User: How does an antibody grip a surface where greasy side chains lie among charges of either sign and exposed loop backbone? That is the problem at this site on large ribosomal subunit protein uL13.

Target sequence: MTKTTQAPEIKNYVIDASGRTLGRVASEAASVLLGKKSTSFVKYRLLPVRVTIENAQKLWLSERRIKGKDYTHYTGYPGGLRTTSMSDLIEKKGISEVIRRAVDGMLPRNKLRNERMKRLTITD

Starting antibody Fv: VH: QVQLQESGPGLVKPSQTLSLTCSFSGFSLKKNYIRVGWIRQPSGKGLEWLAHIDSDDDKNYNPSLKSRLTISKDTSKNQVSLKITSVTAADTAVYFCARDAQFRPKDDSWGQGTLVTVSS VL: DIQMTQSTSSLSASVGDRVTITCRASQSVSIFLNWYQQKPGKAVKLLIYWVSKLLSGVPSRFSGSGSGTDYTLTISSLQQEDFATYFCQQNTYTSSTFGQGTKLEIK

Folding the sequences together gives this model.
């Protein structure tokens, strides 16, 4: 284990999605991104953490969850509200996008949200 | 364009080891999560899943047969192999190789099957 | 270990009948419950995936549903070409197991 003395150490937390529910995986990832694993938790500060969620293809996903979740999107036209089901999202963009959106939905809506989401990596 | 083809010995004597190879094209097991597995069907009977292997080399076996089964892959050759030890007449069946992608079920694809007969 | 049970091995029906075929999982199978059709001497054909999603090209008279670990395949008005054997299958990440099959025969 060799590190330069001047590089800030960004801690990478690995979360294994295998056999776990979407909510539990996303909640854990959001908690780590907010720094709740350390004493330097500050909601308004970007902390030196990364999260990698592995084995996204092995996620446990109930029928109730897949049927009960819609993603809404406004197209900018009159009558332009569009709804994408979770099943359609999986088919279009993969299960990784479902996990990403679940994590995103659990983060505070502030200026750091986008930067925190850049610290999230999801692998299959 | 996706194709899977089984090859096997046709006839095997009792107590020997049955070796099967699945050769596939149109996809690989290198980086994407895809599973290739083996299913058999005795004449006039149902489908029995035997084993599968994925791109991460994770292997799962039918628990009732696990002690007799070995699945492996050769990623460079696009091949998945199955061995069944100590065969008996109960192992006579058509053996299918199939691609299984849980979150991409439209990618479901099966080979045509190969008959293996266990007989003296 | 996930077992799939189709307690009815054969079922007789007439053209035009509404037919329901059932399947029970020994434990939760996530969304991963599928239905296959097999005609004698033919390869299996996927009909329904994720409990209730109809594969493109499958007639709309086929439908799937589930409650808890109990699943059903329904054919709303049976056609001549629908006489076949039907298998449920679970394909969670740990295994890919089939029910015993239900043979649908002409009455």
């Amino acid at each position: 284990m060799t590190k330069t003395t001047q590089a800030p150490e960004i801690k990478n937390y690995v979360i294994d999605a295998s056999g776990r529910t979407l909510g539990r995986v996303a909640s854990e990832a959001a908690s780590v991104l907010l720094g709740k694993k350390s004493t330097s938790f500050v909601k308004y500060r970007l902390l030196p953490v990364r999260v990698t969620i592995e084995n996204a293809q092995k996620l446990w996903l109930s029928e109730r969850r897949i049927k009960g979740k819609d993603y809404t999107h406004y197209t900018g036209y009159p009558g332009g509200l569009r709804t994408t089901s979770m099943s359609d999202l999986i088919e279009k963009k993969g299960i990784s996008e479902v996990i990403r959106r679940a994590v995103d939905g659990m983060l505070p809506r502030n200026k750091l949200r986008n930067e925190r989401m850049k610290r999230l990596t999801i692998t299959d | 364009q996706v194709q899977l083809q089984e090859s096997g010995p046709g006839l095997v004597k009792p107590s020997q080891t049955l070796s099967l190879t699945c050769s596939f094209s149109g996809f690989s097991l290198k980086k994407n999560y895809i599973r290739v597995g083996w299913i058999r069907q005795p004449s006039g009977k149902g489908l029995e899943w035997l084993a599968h292997i994925d791109s991460d080399d994770d292997k799962n076996y039918n628990p009732s047969l696990k002690s007799r089964l070995t699945i492996s892959k050769d990623t460079s050759k696009n091949q998945v192999s199955l061995k069944i030890t100590s065969v008996t007449a109960a192992d006579t069946a058509v053996y299918f190789c199939a691609r299984d992608a849980q979150f991409r079920p439209k990618d479901d694809s099966w080979g045509q099957g190969t008959l293996v007969t266990v007989s003296s | 270990d996930i077992q799939m049970t189709q307690s009815t091995s054969s079922l007789s029906a007439s053209v035009g009948d509404r037919v329901t075929i059932t399947c029970r999982a020994s434990q939760s199978v996530s969304i991963f419950l599928n239905w296959y059709q097999q005609k004698p001497g033919k390869a299996v054909k996927l009909l329904i995936y994720w409990v209730s999603k109809l594969l493109s090209g499958v007639p709309s008279r086929f439908s799937g549903s589930g409650s808890g670990t109990d699943y059903t395949l329904t054919i709303s008005s049976l056609q001549q070409e629908d006489f076949a054997t039907y298998f449920c299958q679970q394909n969670t990440y740990t295994s890919s197991t089939f029910g015993q099959g239900t043979k649908l025969e002409i009455k």

Advisor: It has to cover the nonpolar parts while finding partners for the polar groups it buries. Here the target presents a loop, including Q57, K58, W60 and L61, beside helices carrying I66, I90, I95 and the acidic E63, D88 and E91. Every structure and binding verdict here comes from computation, with nothing measured. Numbering is sequential along each chain, not by an antibody scheme. Antibody residues are marked heavy-chain or light-chain, and all others belong to the target.

User: What does heavy-chain F103Y + light-chain W50L do?

Advisor: Predicted binding is far weaker. In the parent sequence, heavy-chain F103 in CDR-H3 rests against Q57, I90 and I95, while light-chain W50 in CDR-L2 covers I66, S87, I90 and E91. The mutant cannot be placed reliably on the target, and this pairing cannot show which substitution is responsible.

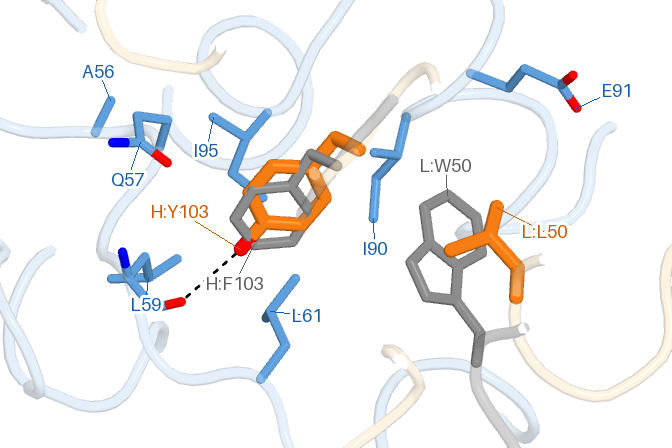
Heavy-chain F103Y + light-chain W50L near target Q57, I90, E91 and I95, with old side chains gray, new ones orange and target residues blue. These views use one predicted model apiece and draw its polar contacts as dashes; the text follows the consensus of the predictions, so the two can differ.

User: What about heavy-chain N32S?

Advisor: Predicted binding is about the same, so the parent sequence stays. This CDR-H1 asparagine has no consistent contact, and the smaller serine only grazes Q57 and D124.

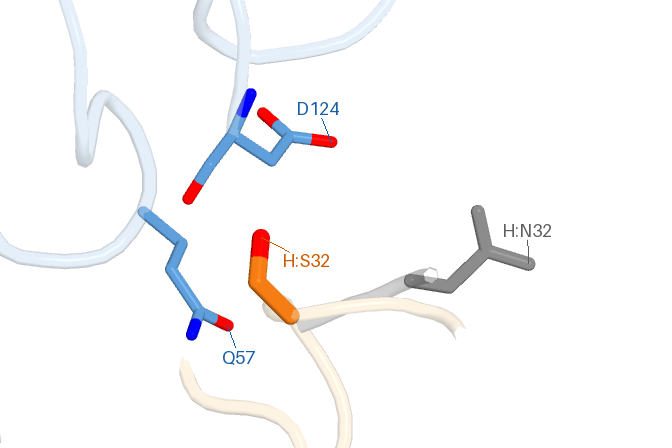
Heavy-chain N32S beside target Q57 and D124, with the old binder overlaid on the new pose.

User: And light-chain W50I?

Advisor: It comes out far behind in the prediction, with no dependable pose. Isoleucine is hydrophobic too, but probably cannot reach across I66, S87, I90 and E91 as the broad tryptophan ring does.

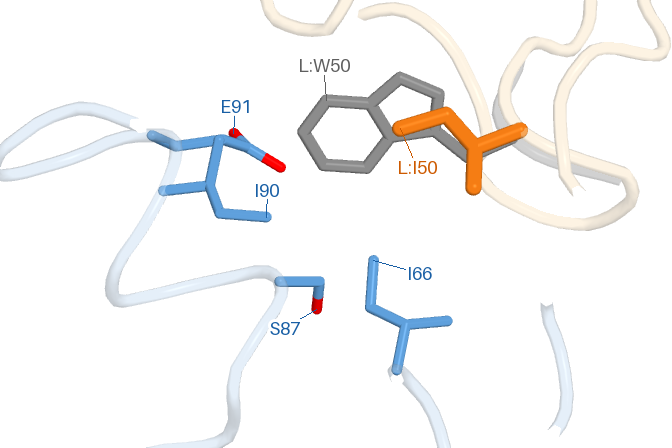
Light-chain W50I, overlaid on the earlier pose, near target I66, S87, I90 and E91.

User: How does heavy-chain N32S + D100S fare?

Advisor: Predicted binding is stronger, and this mutant becomes the parent sequence. Heavy-chain S32 now hydrogen-bonds to the D124 backbone, while heavy-chain position 100 in CDR-H3 has no lasting contact before or after. Elsewhere, light-chain S30 gains a hydrogen bond to the E63 backbone, light-chain I31 loses its backbone bond to L61, and packing against E91 passes from light-chain W50 to light-chain Y49.

Since heavy-chain N32S alone changes little, removing the aspartate seems to matter, perhaps by altering the loop. Whether that would suffice alone is unknown.

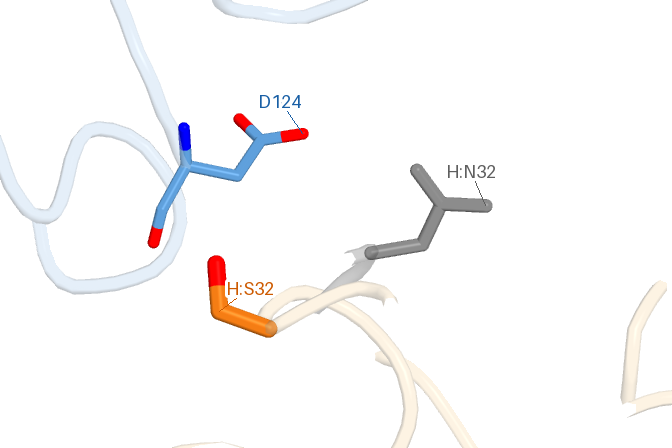
Heavy-chain N32S beside target D124, with the old binder overlaid on the new pose.

User: What happens with light-chain F32R?

Advisor: It is predicted to weaken binding greatly, and no trustworthy pose emerges. This CDR-L1 phenylalanine only brushes L61, so its contacts do not explain so large a loss. The ring may support its own loop, or a charge may be unwelcome beside leucine.

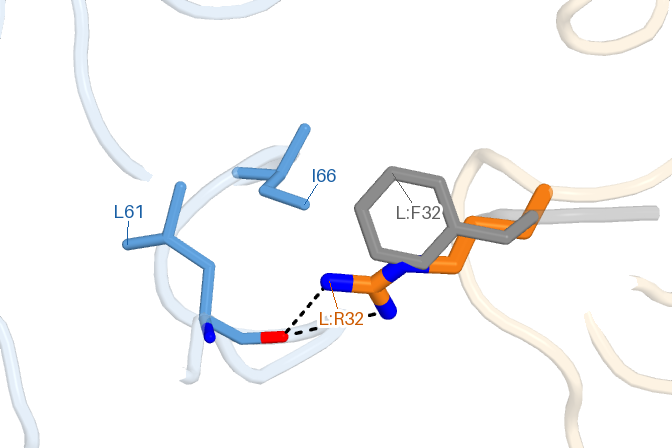
Light-chain F32R near target L61 and I66.

User: And heavy-chain D58N?

Advisor: The calculation disfavors it. The CDR-H2 aspartate forms a salt bridge with target K58, which the neutral asparagine hardly touches. Heavy-chain D54 also loses its bridge to that lysine, and light-chain hydrogen bonds to E63 disappear. As the side chain keeps nearly the same shape, the missing charge is the likely cause.

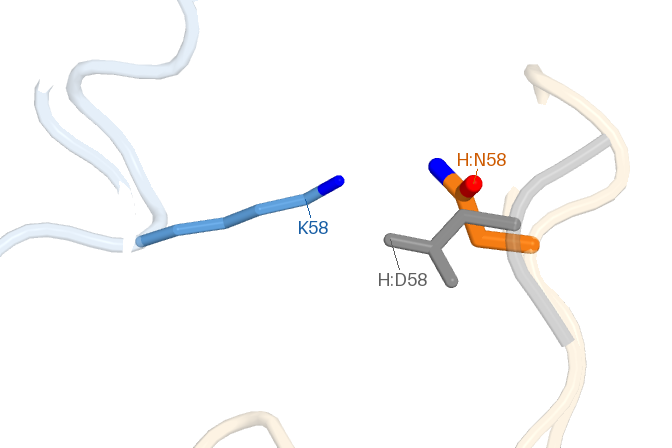
Heavy-chain D58N beside target K58.

User: What does light-chain W50V do?

Advisor: Predicted binding is much weaker. Tryptophan lies against S87 and I90 in the parent sequence, whereas the mutant's placement is uncertain. Together with the isoleucine and leucine mutants, this suggests that a smaller aliphatic group cannot replace the flat ring.

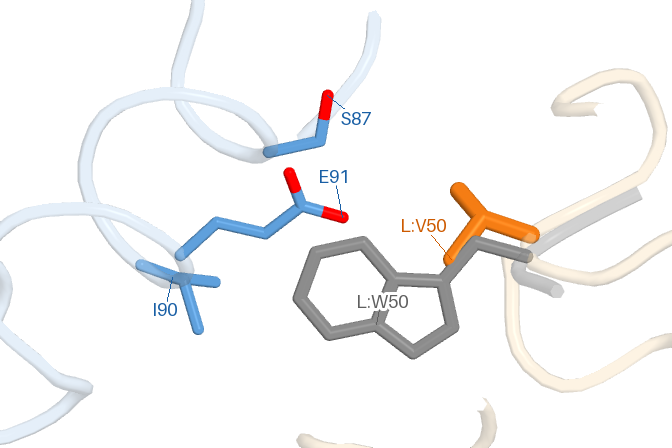
Light-chain W50V near target S87, I90 and E91.

User: How about light-chain Y49N?

Advisor: This mutant comes out behind in the prediction. The framework tyrosine leans on E91 and hydrogen-bonds to it, but asparagine, presumably too short, keeps no steady contact. The salt bridge from heavy-chain K106 to E91 also goes, suggesting that the tyrosine helps position the glutamate.

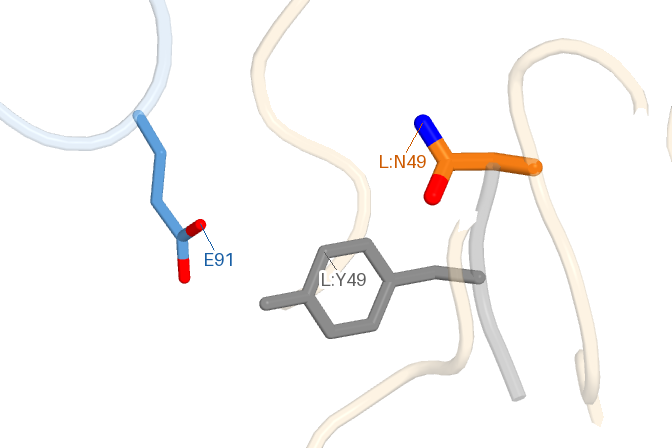
Light-chain Y49N beside target E91.

User: And heavy-chain D54Q + light-chain S30R?

Advisor: The prediction is essentially level, and neither substitution is kept. The glutamine gives up the salt bridge to K58. The arginine retains serine's contact with W60 and hydrogen bond to the L61 backbone, loses the bond to the E63 backbone, and lies along S62 and E63. A gain may offset a loss, or each substitution may matter little.

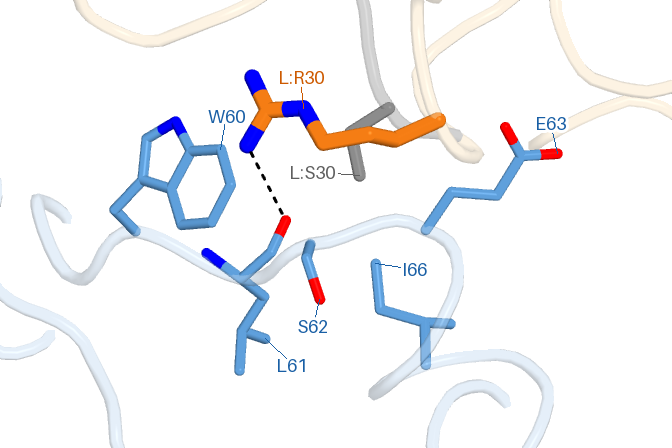
Light-chain S30R near target W60, L61, S62 and E63.

User: What about light-chain S30L?

Advisor: It is predicted to weaken binding. Serine touches W60 and hydrogen-bonds to the backbone of L61 and E63, while leucine merely skims E63. Light-chain G68 loses its backbone bond to E63 as well. Leucine seems to add bulk while offering nothing to this polar stretch of backbone.

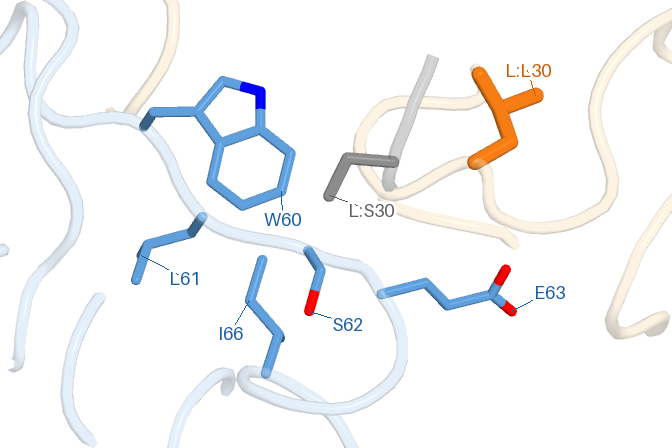
Light-chain S30L near target W60, L61, S62 and E63.

User: How does heavy-chain Q102E fare?

Advisor: It is heavily disfavored by the calculation, which finds no reliable pose. The CDR-H3 glutamine hydrogen-bonds to the Q57 backbone. Glutamate has a similar shape but cannot donate a hydrogen bond, and its charge probably sits poorly near backbone carbonyls.

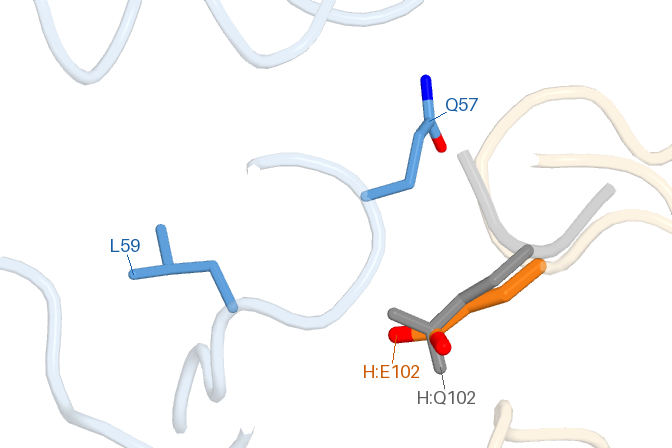
Heavy-chain Q102E near target Q57 and L59.

User: And heavy-chain Y33F?

Advisor: Predicted binding is practically unchanged, and the parent sequence keeps tyrosine. Either ring at this CDR-H1 position sits against Q57 and D124, so the hydroxyl appears dispensable.

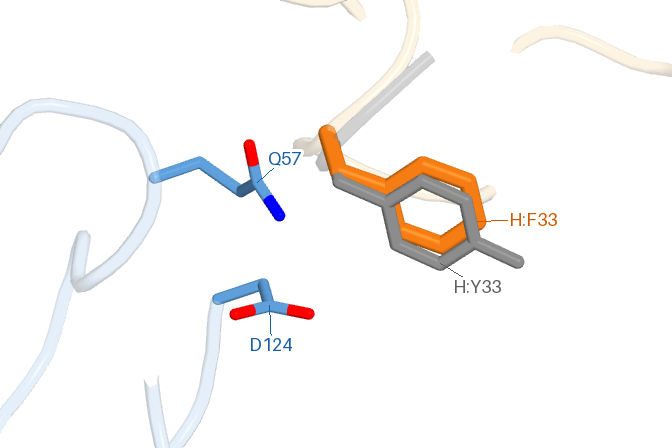
Heavy-chain Y33F beside target Q57 and D124.

User: What happens with heavy-chain F103M?

Advisor: Predicted binding is weaker. Methionine meets Q57, L61, I90 and I95 just as phenylalanine does, so the list of partners does not explain the drop. A rigid ring may fill this mostly hydrophobic patch better than a flexible chain. Light-chain contacts also rearrange, losing hydrogen bonds to E63 while regaining the backbone bond to L61.

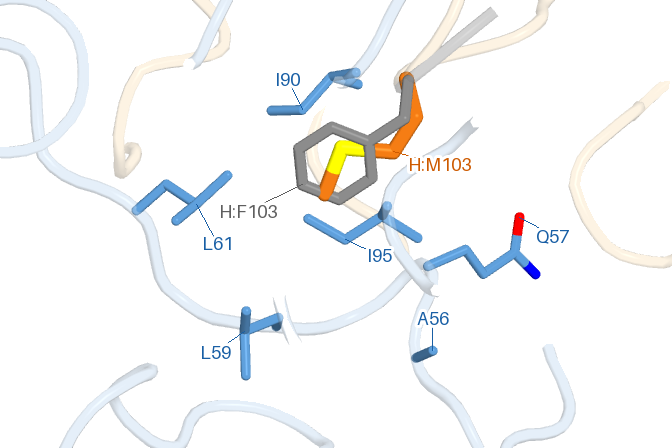
Heavy-chain F103M among target Q57, L61, I90 and I95.

User: What about heavy-chain K106D?

Advisor: The mutant falls far behind in the prediction. The CDR-H3 lysine forms a salt bridge with E91, whereas aspartate holds no contact and is probably repelled. The pose shifts, with light-chain Y49 no longer packed against E91 and light-chain W50 leaving S87.

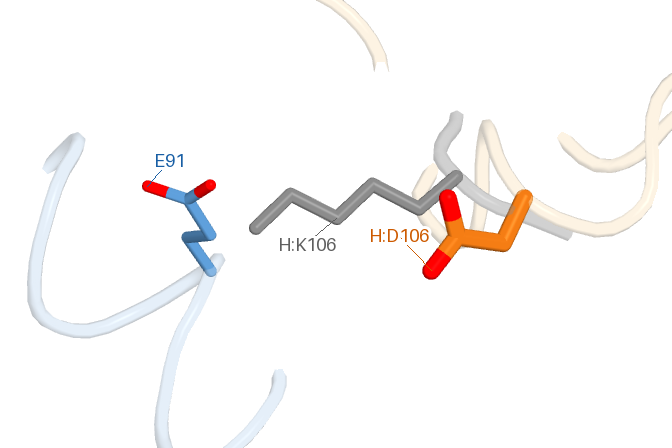
Heavy-chain K106D near target E91.

User: And light-chain S30G?

Advisor: Predicted binding is far stronger, and this mutant becomes the parent sequence. Glycine gives up serine's hydrogen bonds and only lightly touches W60 through E63. However, neighboring light-chain I31 now packs against L61 and bonds to it backbone to backbone, and heavy-chain F103 reaches L59.

Glycine's flexibility may let CDR-L1 settle against the target loop, repaying the lost bonds in a way leucine cannot. Size alone is an unlikely explanation, since arginine, which keeps the L61 bond, is tolerated in its paired mutant.

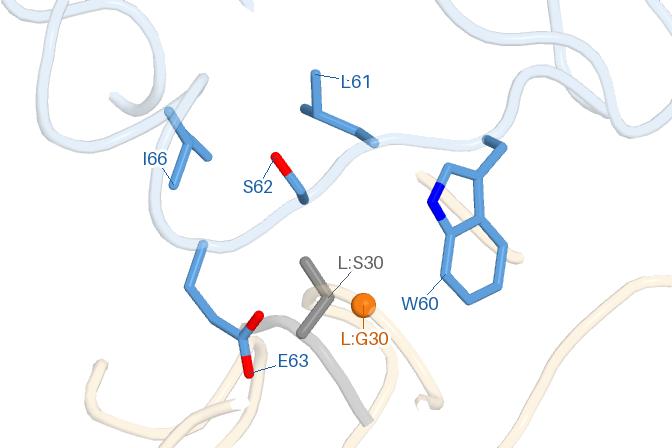
Light-chain S30G near target W60, L61, S62 and E63.

User: How does heavy-chain F103P + light-chain G30S fare?

Advisor: The pair is predicted to weaken binding sharply, leaving no credible pose. Proline removes the ring that contacts Q57, L59, L61, I90 and I95, and may distort CDR-H3. Serine undoes the favored glycine beside the target loop, so the loss cannot be assigned to proline alone.

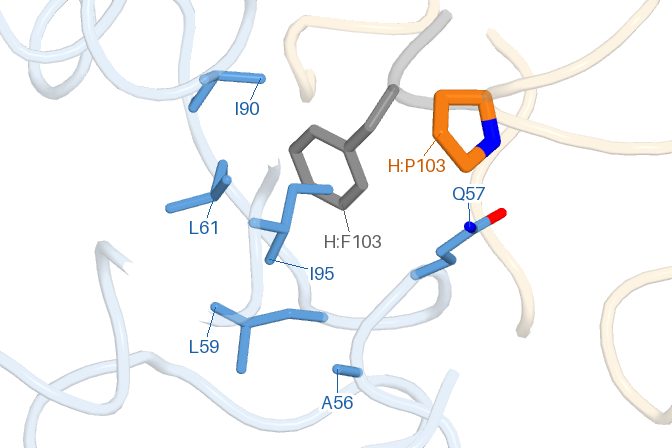
Heavy-chain F103P near target Q57, L59, L61, I90 and I95.

User: Which sequence comes out best overall?

Advisor: The one carrying heavy-chain N32S + D100S and light-chain S30G. Its predicted binding is far stronger than the starting antibody's, and its interface is modelled with confidence.

Its sequence: VH: QVQLQESGPGLVKPSQTLSLTCSFSGFSLKKSYIRVGWIRQPSGKGLEWLAHIDSDDDKNYNPSLKSRLTISKDTSKNQVSLKITSVTAADTAVYFCARSAQFRPKDDSWGQGTLVTVSS VL: DIQMTQSTSSLSASVGDRVTITCRASQSVGIFLNWYQQKPGKAVKLLIYWVSKLLSGVPSRFSGSGSGTDYTLTISSLQQEDFATYFCQQNTYTSSTFGQGTKLEIK

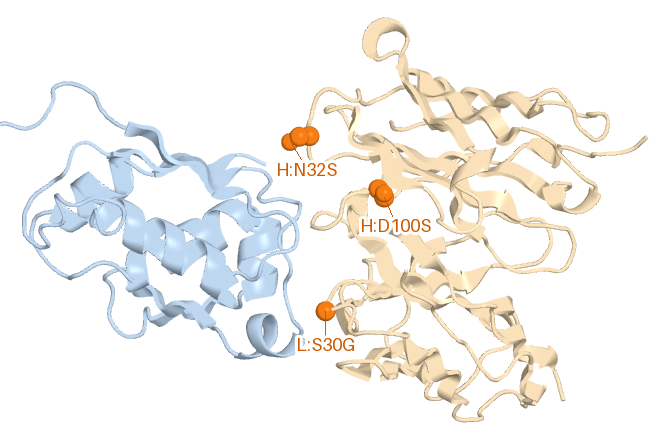
The whole final complex, with the target pale blue, the binder pale orange and side chains that differ from the start as orange spheres.

User: So what does this target want from a binder?

Advisor: The predictions favor aromatic rings over its nonpolar surface: heavy-chain F103 among L59, L61, I90 and I95, light-chain W50 across S87, I90 and E91, and light-chain F32 by W60 and L61. Around these they favor matched polar partners, with heavy-chain D58 facing K58, heavy-chain K106 and light-chain Y49 holding E91, and the neutral amide of heavy-chain Q102 meeting the loop backbone.

They also prefer glycine at light-chain position 30 and serines together at heavy-chain positions 32 and 100, while heavy-chain position 33 accepts tyrosine or phenylalanine. They disfavor replacing the central rings with nonaromatic side chains, shortening light-chain Y49 to asparagine, neutralizing heavy-chain D58, putting leucine at light-chain position 30, and placing acids at heavy-chain positions 102 or 106.